# Side chain choices for a minibinder against DsrE

Target, the putative sulfurtransferase DsrE (possibly one domain of it): MAKLGILLTLGPFQFENWETASNVANAALDKGHEVQMFFYLDGVYNPIKCQTFPDWSVLPKDRFAELVKKGANIIACGVCVNARGLEKGKDYIDGVTVGGLPDFAQIMSEVDSLVTL

Starting binder, 71 residues: SKKQFTFGPIPDNIEGMANMLEAAIEQFGESEEAKEEARERLKKILEDAENESEEETKQKLIELLVDVLLN

Co-folded model of the target and the binder:
Amino acid sequence: MAKLGILLTLGPFQFENWETASNVANAALDKGHEVQMFFYLDGVYNPIKCQTFPDWSVLPKDRFAELVKKGANIIACGVCVNARGLEKGKDYIDGVTVGGLPDFAQIMSEVDSLVTL
Amino acid sequence: SKKQFTFGPIPDNIEGMANMLEAAIEQFGESEEAKEEARERLKKILEDAENESEEETKQKLIELLVDVLLN
């Protein structure tokens, strides 16, 4: 069992990195690894709960909710959240916490590998 | 020893995942033998892709990537 860190800095509006990141996280959890995720910069848009799209598409909120249910630790940077006018209780799916640089430093100290997407 | 790497914008498709995997293998393979073994696994996945669904191929690529990242 190893520990994977994922720093997600790109939002879901122009980029598909959230989907690859969530696929990597899901596979790591299925292999019995630990997953720690940190949303930074525009990456804090990924777990918003009110996004809608035609039923043929997968939404970021659904992927990250599944990861939380599987035991991933997911933290969004509070400075980035506030700067973008987001509010956890209003805008976020359940299970994503708001933290800061000390939480990211803890992730970096604990994980065996860190991927930035 | 902690592995760290950064990727730019990546589309969620077979080509994008294969590119991530090639970069991870080159950067983090423990030896030339380990890199070659991972490259052979990647080649096999891509060869088999013609007879499998896109979803099956993507899953195999992701699983190999996780092994390379966390090995």

The binder met the site in three places. Its strand 1 paired, backbone to backbone, with target D112, L114 and T116. The following loop, binder G8 to D12, ran past target L10, F15, E16 and N17 to E19 and T20. Binder helix 3 lay along the target helix from N23 to K31, ending beside target A2, L4 and H33. Binder helix 1 also reached the site, through M20 against target T20.

Nothing here was measured: the structures were predicted, and every statement about binding was inferred from them. Each mutant was ranked against the template, meaning the best design up to that point.

## Helix 3 and the loop after strand 1

A23R/L70F was predicted to weaken binding, so the template stayed. Binder position 23, in helix 1, made no lasting target contact as either alanine or arginine. At the end of helix 3, binder L70 had nestled against target A2, L4 and H33. Phenylalanine kept those neighbours and spread to target K3 and S113, while the binder's own K3 lost its contact with S113. That suggested crowding, although this mutant could not separate the two substitutions.

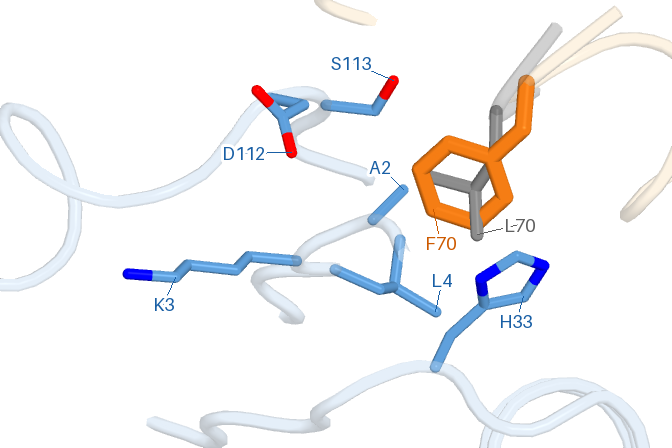
L70F beside target A2, K3, L4, H33 and S113, with the old side chain in gray, the new one in orange and target residues in blue. These views use one predicted model apiece and draw its polar contacts as dashes; a bond that most other predictions lack is treated as absent in the text.

D12H made the design far more likely to bind, by the model. In the binder loop, aspartate had hydrogen bonded to target T20 but placed a negative charge close to target E19. Histidine kept the T20 bond and the backbone bond to target E16, added a hydrogen bond to target N23, and rested against both T20 and N23. Binder M20 also gained contact with target L117, and binder V66 with target V24. A mostly neutral ring that can donate and accept hydrogen bonds probably suited this polar patch while relieving the repulsion. D12H entered the template.

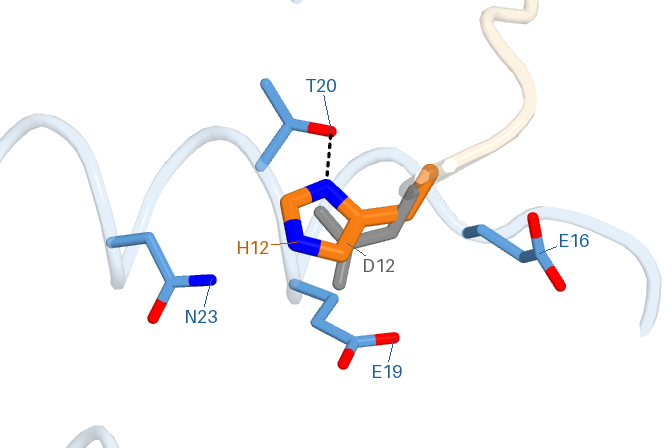
D12H with target E16, E19, T20 and N23.

L70F alone was predicted to be harmful and was dropped. The ring retained leucine's partners and extended to target K3, D112 and S113, and binder K3 again lost its S113 contact. Phenylalanine therefore carried a cost without A23R. It touched more of the target, but its bulk may have interfered with the neighbouring binder strand.

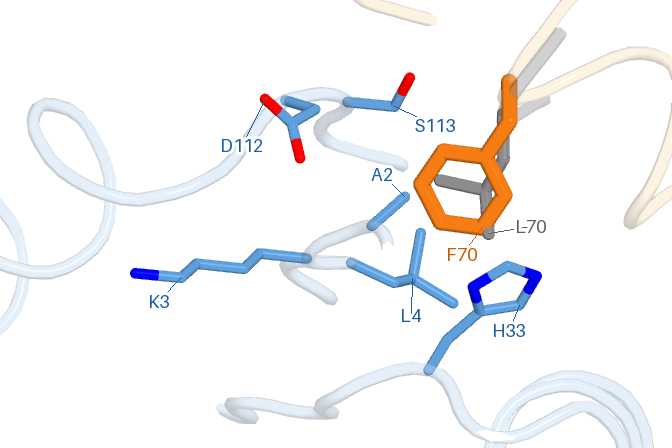
L70F among target A2, K3, L4, H33, D112 and S113.

V66D was predicted to weaken binding sharply and was not kept. Binder V66, in helix 3, had sat against target V24, A27, A28 and K31, a largely nonpolar helix face. The mutant could not be placed reliably on the target, so there were no new contacts to interpret. A likely cause was the cost of stripping water from a carboxylate to bury it there.

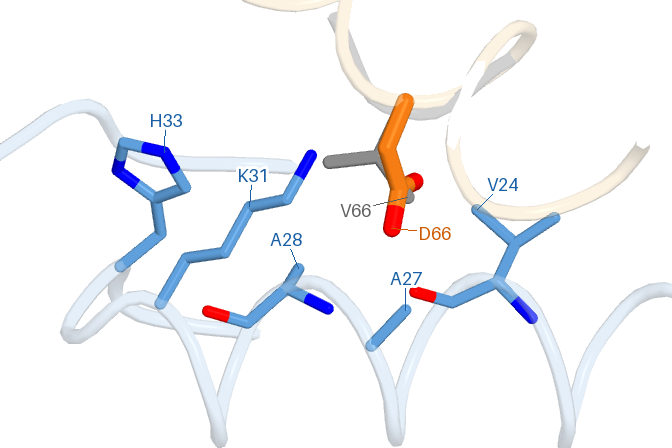
V66D with target V24, A27, A28, K31 and H33.

With G8R, the design was much less likely to bind, by the model, and the template was unchanged. Binder G8, just past strand 1, had made a backbone hydrogen bond to target N17. Arginine lost it, instead bonding to target T9 and leaning on target L10 and L117. Binder I10 gained target T20, but binder K2, F5 and P9 lost contact with target M108, V115 and L10, respectively. Glycine allows backbone angles that other residues resist, and the loop may have needed that freedom.

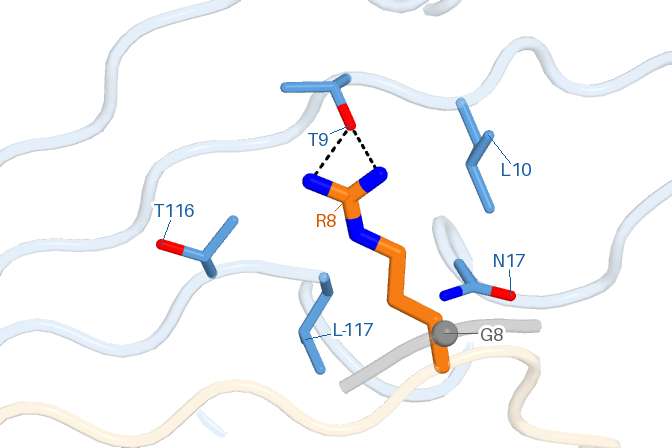
G8R near target T9, L10, N17, T116 and L117.

## Strand 1 and its flanks

K2P was predicted to strengthen binding. Just ahead of strand 1, the binder lysine had touched target M108, S109 and V111. Proline gave up S109, kept the other two and reached target S113 and L114, where the strands paired. Its compact ring plausibly fitted this partly nonpolar surface and stiffened the entry into the strand. It was carried forward alongside D12H.

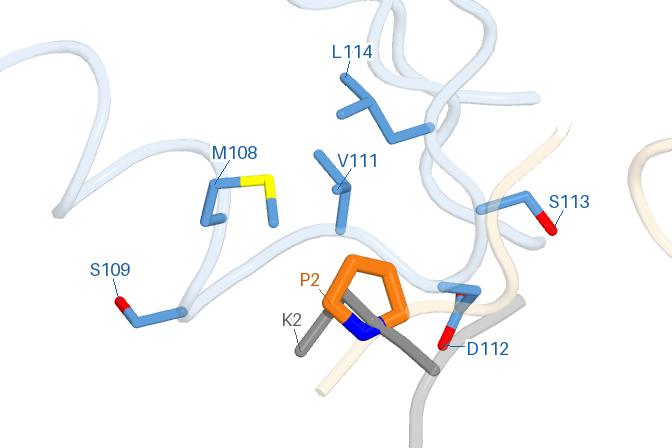
K2P beside target M108, S109, V111, S113 and L114.

I10L was predicted to be very harmful on this template and was set aside. Binder I10 had supplied another backbone hydrogen bond from the loop to target N17. Leucine held no consistent target contact, and binder L65 lost touch with target V24. Moving the side chain's branch point away from the backbone may have let the loop shift, at least in this sequence background.

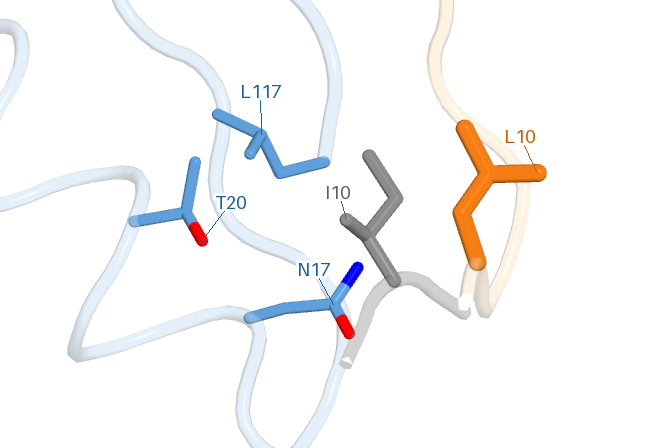
I10L with target N17, T20 and L117.

F7Y/M17L was predicted to be helpful, and both substitutions joined the template. In strand 1, binder Y7 kept the backbone pairing with target T116 but lost phenylalanine's contacts with target V115 and L117. In helix 1, binder L17 grazed target T20, whereas methionine had made no regular contact. Binder I10 gained contact with T20 as binder M20 lost it, and binder F5 and L65 lost target V115 and V24. These contacts did not readily explain the gain, and neither substitution could be credited alone.

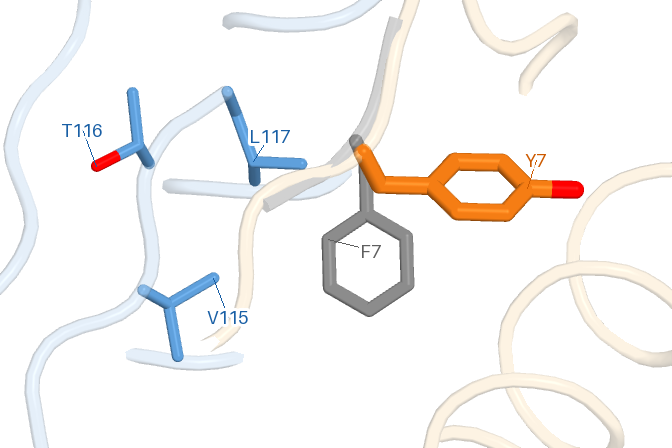
F7Y alongside target V115, T116 and L117.

## The binder helices

F28R left predicted binding about where it was, and was not adopted. Binder F28, in helix 1, had only brushed target S113, and arginine formed a hydrogen bond to it. Such a bond competes with water, which may be why it brought no clear benefit.

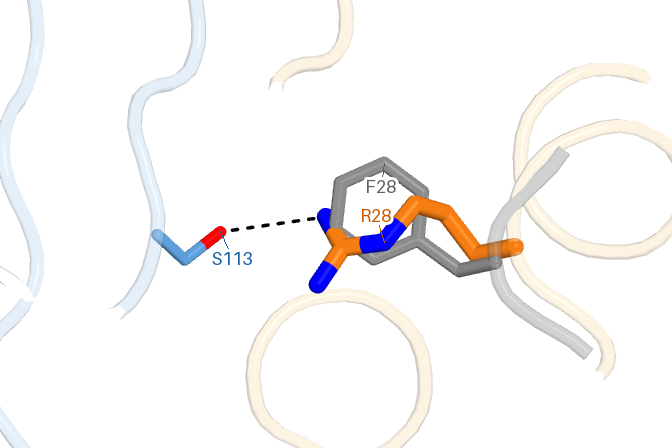
F28R next to target S113.

E63D was predicted to be harmless but offered no advantage, so the template kept glutamate. Both acids lay against target K31 from binder helix 3. With charge and contact preserved, side chain length seemed to matter little.

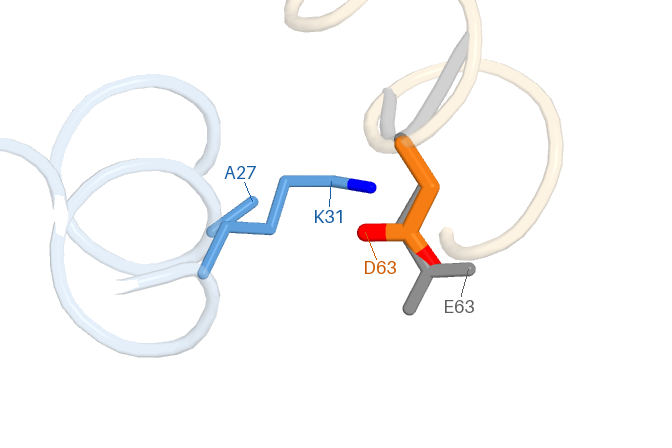
E63D with target A27 and K31.

P9A/L70F was less likely to bind, by the model, and was discarded. In the binder loop, proline had touched target L10 and F15, while alanine reached only F15. Binder F70 again spread toward target K3, D112 and S113, and binder P2 gained contact with D112. Because L70F had been unfavorable alone, this result could not establish whether P9A had a cost of its own.

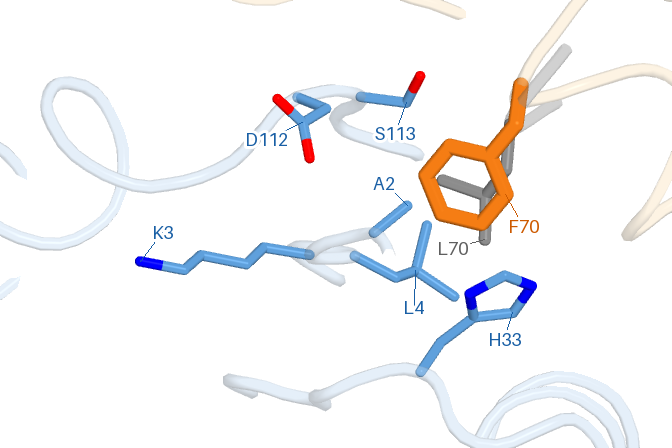
L70F, from P9A/L70F, with target A2, K3, L4, H33, D112 and S113.

L17E was predicted to weaken binding, so leucine stayed. From binder helix 1, glutamate replaced a glancing contact with a hydrogen bond to target T20. Meanwhile binder H12 lost its own bond to T20 and its close fit against T20 and N23, instead touching target E16 and bonding to target E19. The glutamate apparently competed for T20 and displaced the histidine, so the new bond came at a neighbour's expense.

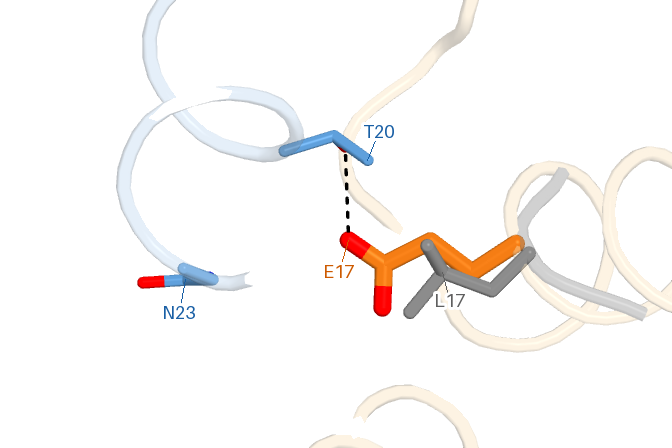
L17E near target T20 and N23.

## The loop, the strand and the tip of helix 3

For G8L, the prediction was much weaker binding, and glycine was retained. Leucine in the binder loop contacted target L10 and L117 but lost the backbone bond to target N17, as arginine had. The same pattern from a charged and a nonpolar residue pointed to limited space or backbone geometry as the cause.

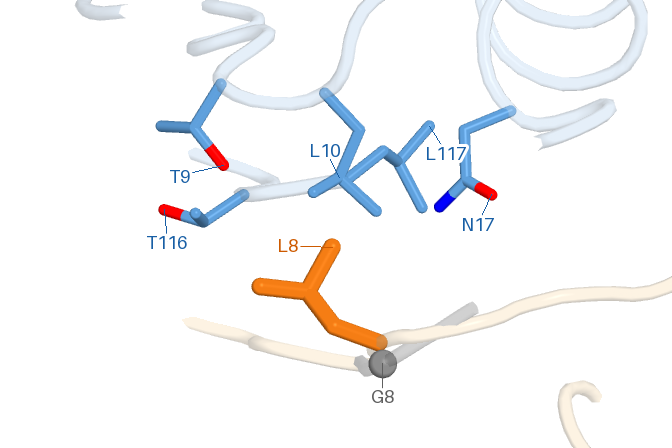
G8L among target T9, L10, N17, T116 and L117.

F5L/I10L was about as likely to bind as the template, by the model, and was not carried forward. Binder L5 preserved the strand pairing with target L114 and T116, and binder F28 gained contact with target S113. This time, leucine at binder position 10 kept the backbone bond to target N17 and the contacts with N17 and T20. The earlier penalty thus seemed to depend on context. Either F7Y/M17L or the accompanying F5L might have accommodated the leucine.

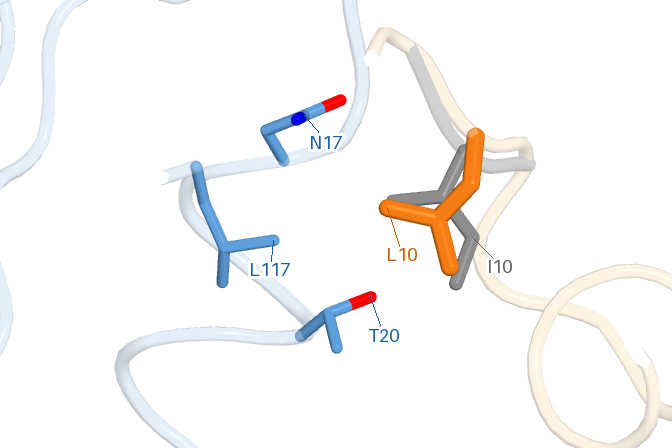
I10L, from F5L/I10L, beside target N17, T20 and L117.

F5M made no appreciable difference to predicted binding, and the template stood. Methionine in binder strand 1 made the same backbone bonds to target L114 and T116, while binder P2 picked up target D112. Position 5 appeared to work mainly through its backbone, at least among these nonpolar residues.

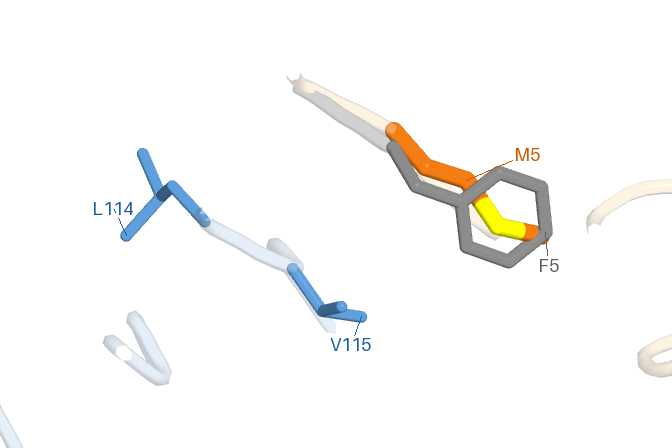
F5M with target L114 and V115.

L70W was predicted to be strongly harmful and was rejected. At the tip of binder helix 3, tryptophan kept target A2 and H33 and reached target M1, but lost target L4. The larger ring probably could not settle where leucine had, consistent with the milder penalty for phenylalanine.

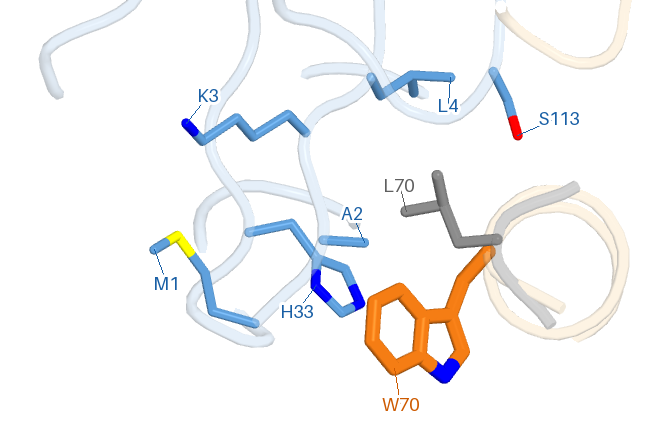
L70W near target M1, A2, K3, L4, H33 and S113.

## The whole interface

The best design carried K2P/F7Y/D12H/M17L and was far more likely to bind than the starting binder, by the model.

Its sequence: SPKQFTYGPIPHNIEGLANMLEAAIEQFGESEEAKEEARERLKKILEDAENESEEETKQKLIELLVDVLLN

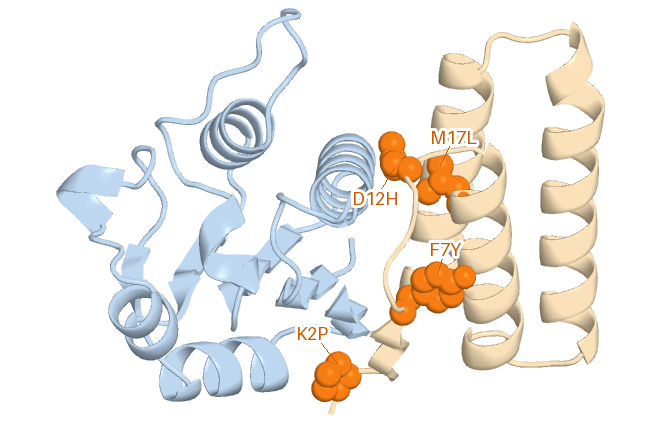
The whole final complex, with the target in pale blue, the binder in pale orange and the side chains of K2P/F7Y/D12H/M17L as orange spheres.

The predictions favored a binder strand whose positions 3, 5 and 7 paired with target D112, L114 and T116, preceded by proline at position 2. Binder position 5 tolerated other nonpolar residues, and Y7 was favored together with L17. In the binder loop, they favored glycine at 8 and a residue at 10 that preserved the backbone bond to target N17, with isoleucine the safer choice. Histidine at binder position 12 suited target T20 and N23. On binder helix 3, they favored modest aliphatic side chains at 66 and 70, while either acid served at 63 and D67 kept its salt bridge with target K31.

By the same predictions, the things to avoid in the binder were an acid at 12 beside target E19, an acid at 17 or 66, a large side chain at 8, and an aromatic ring at 70.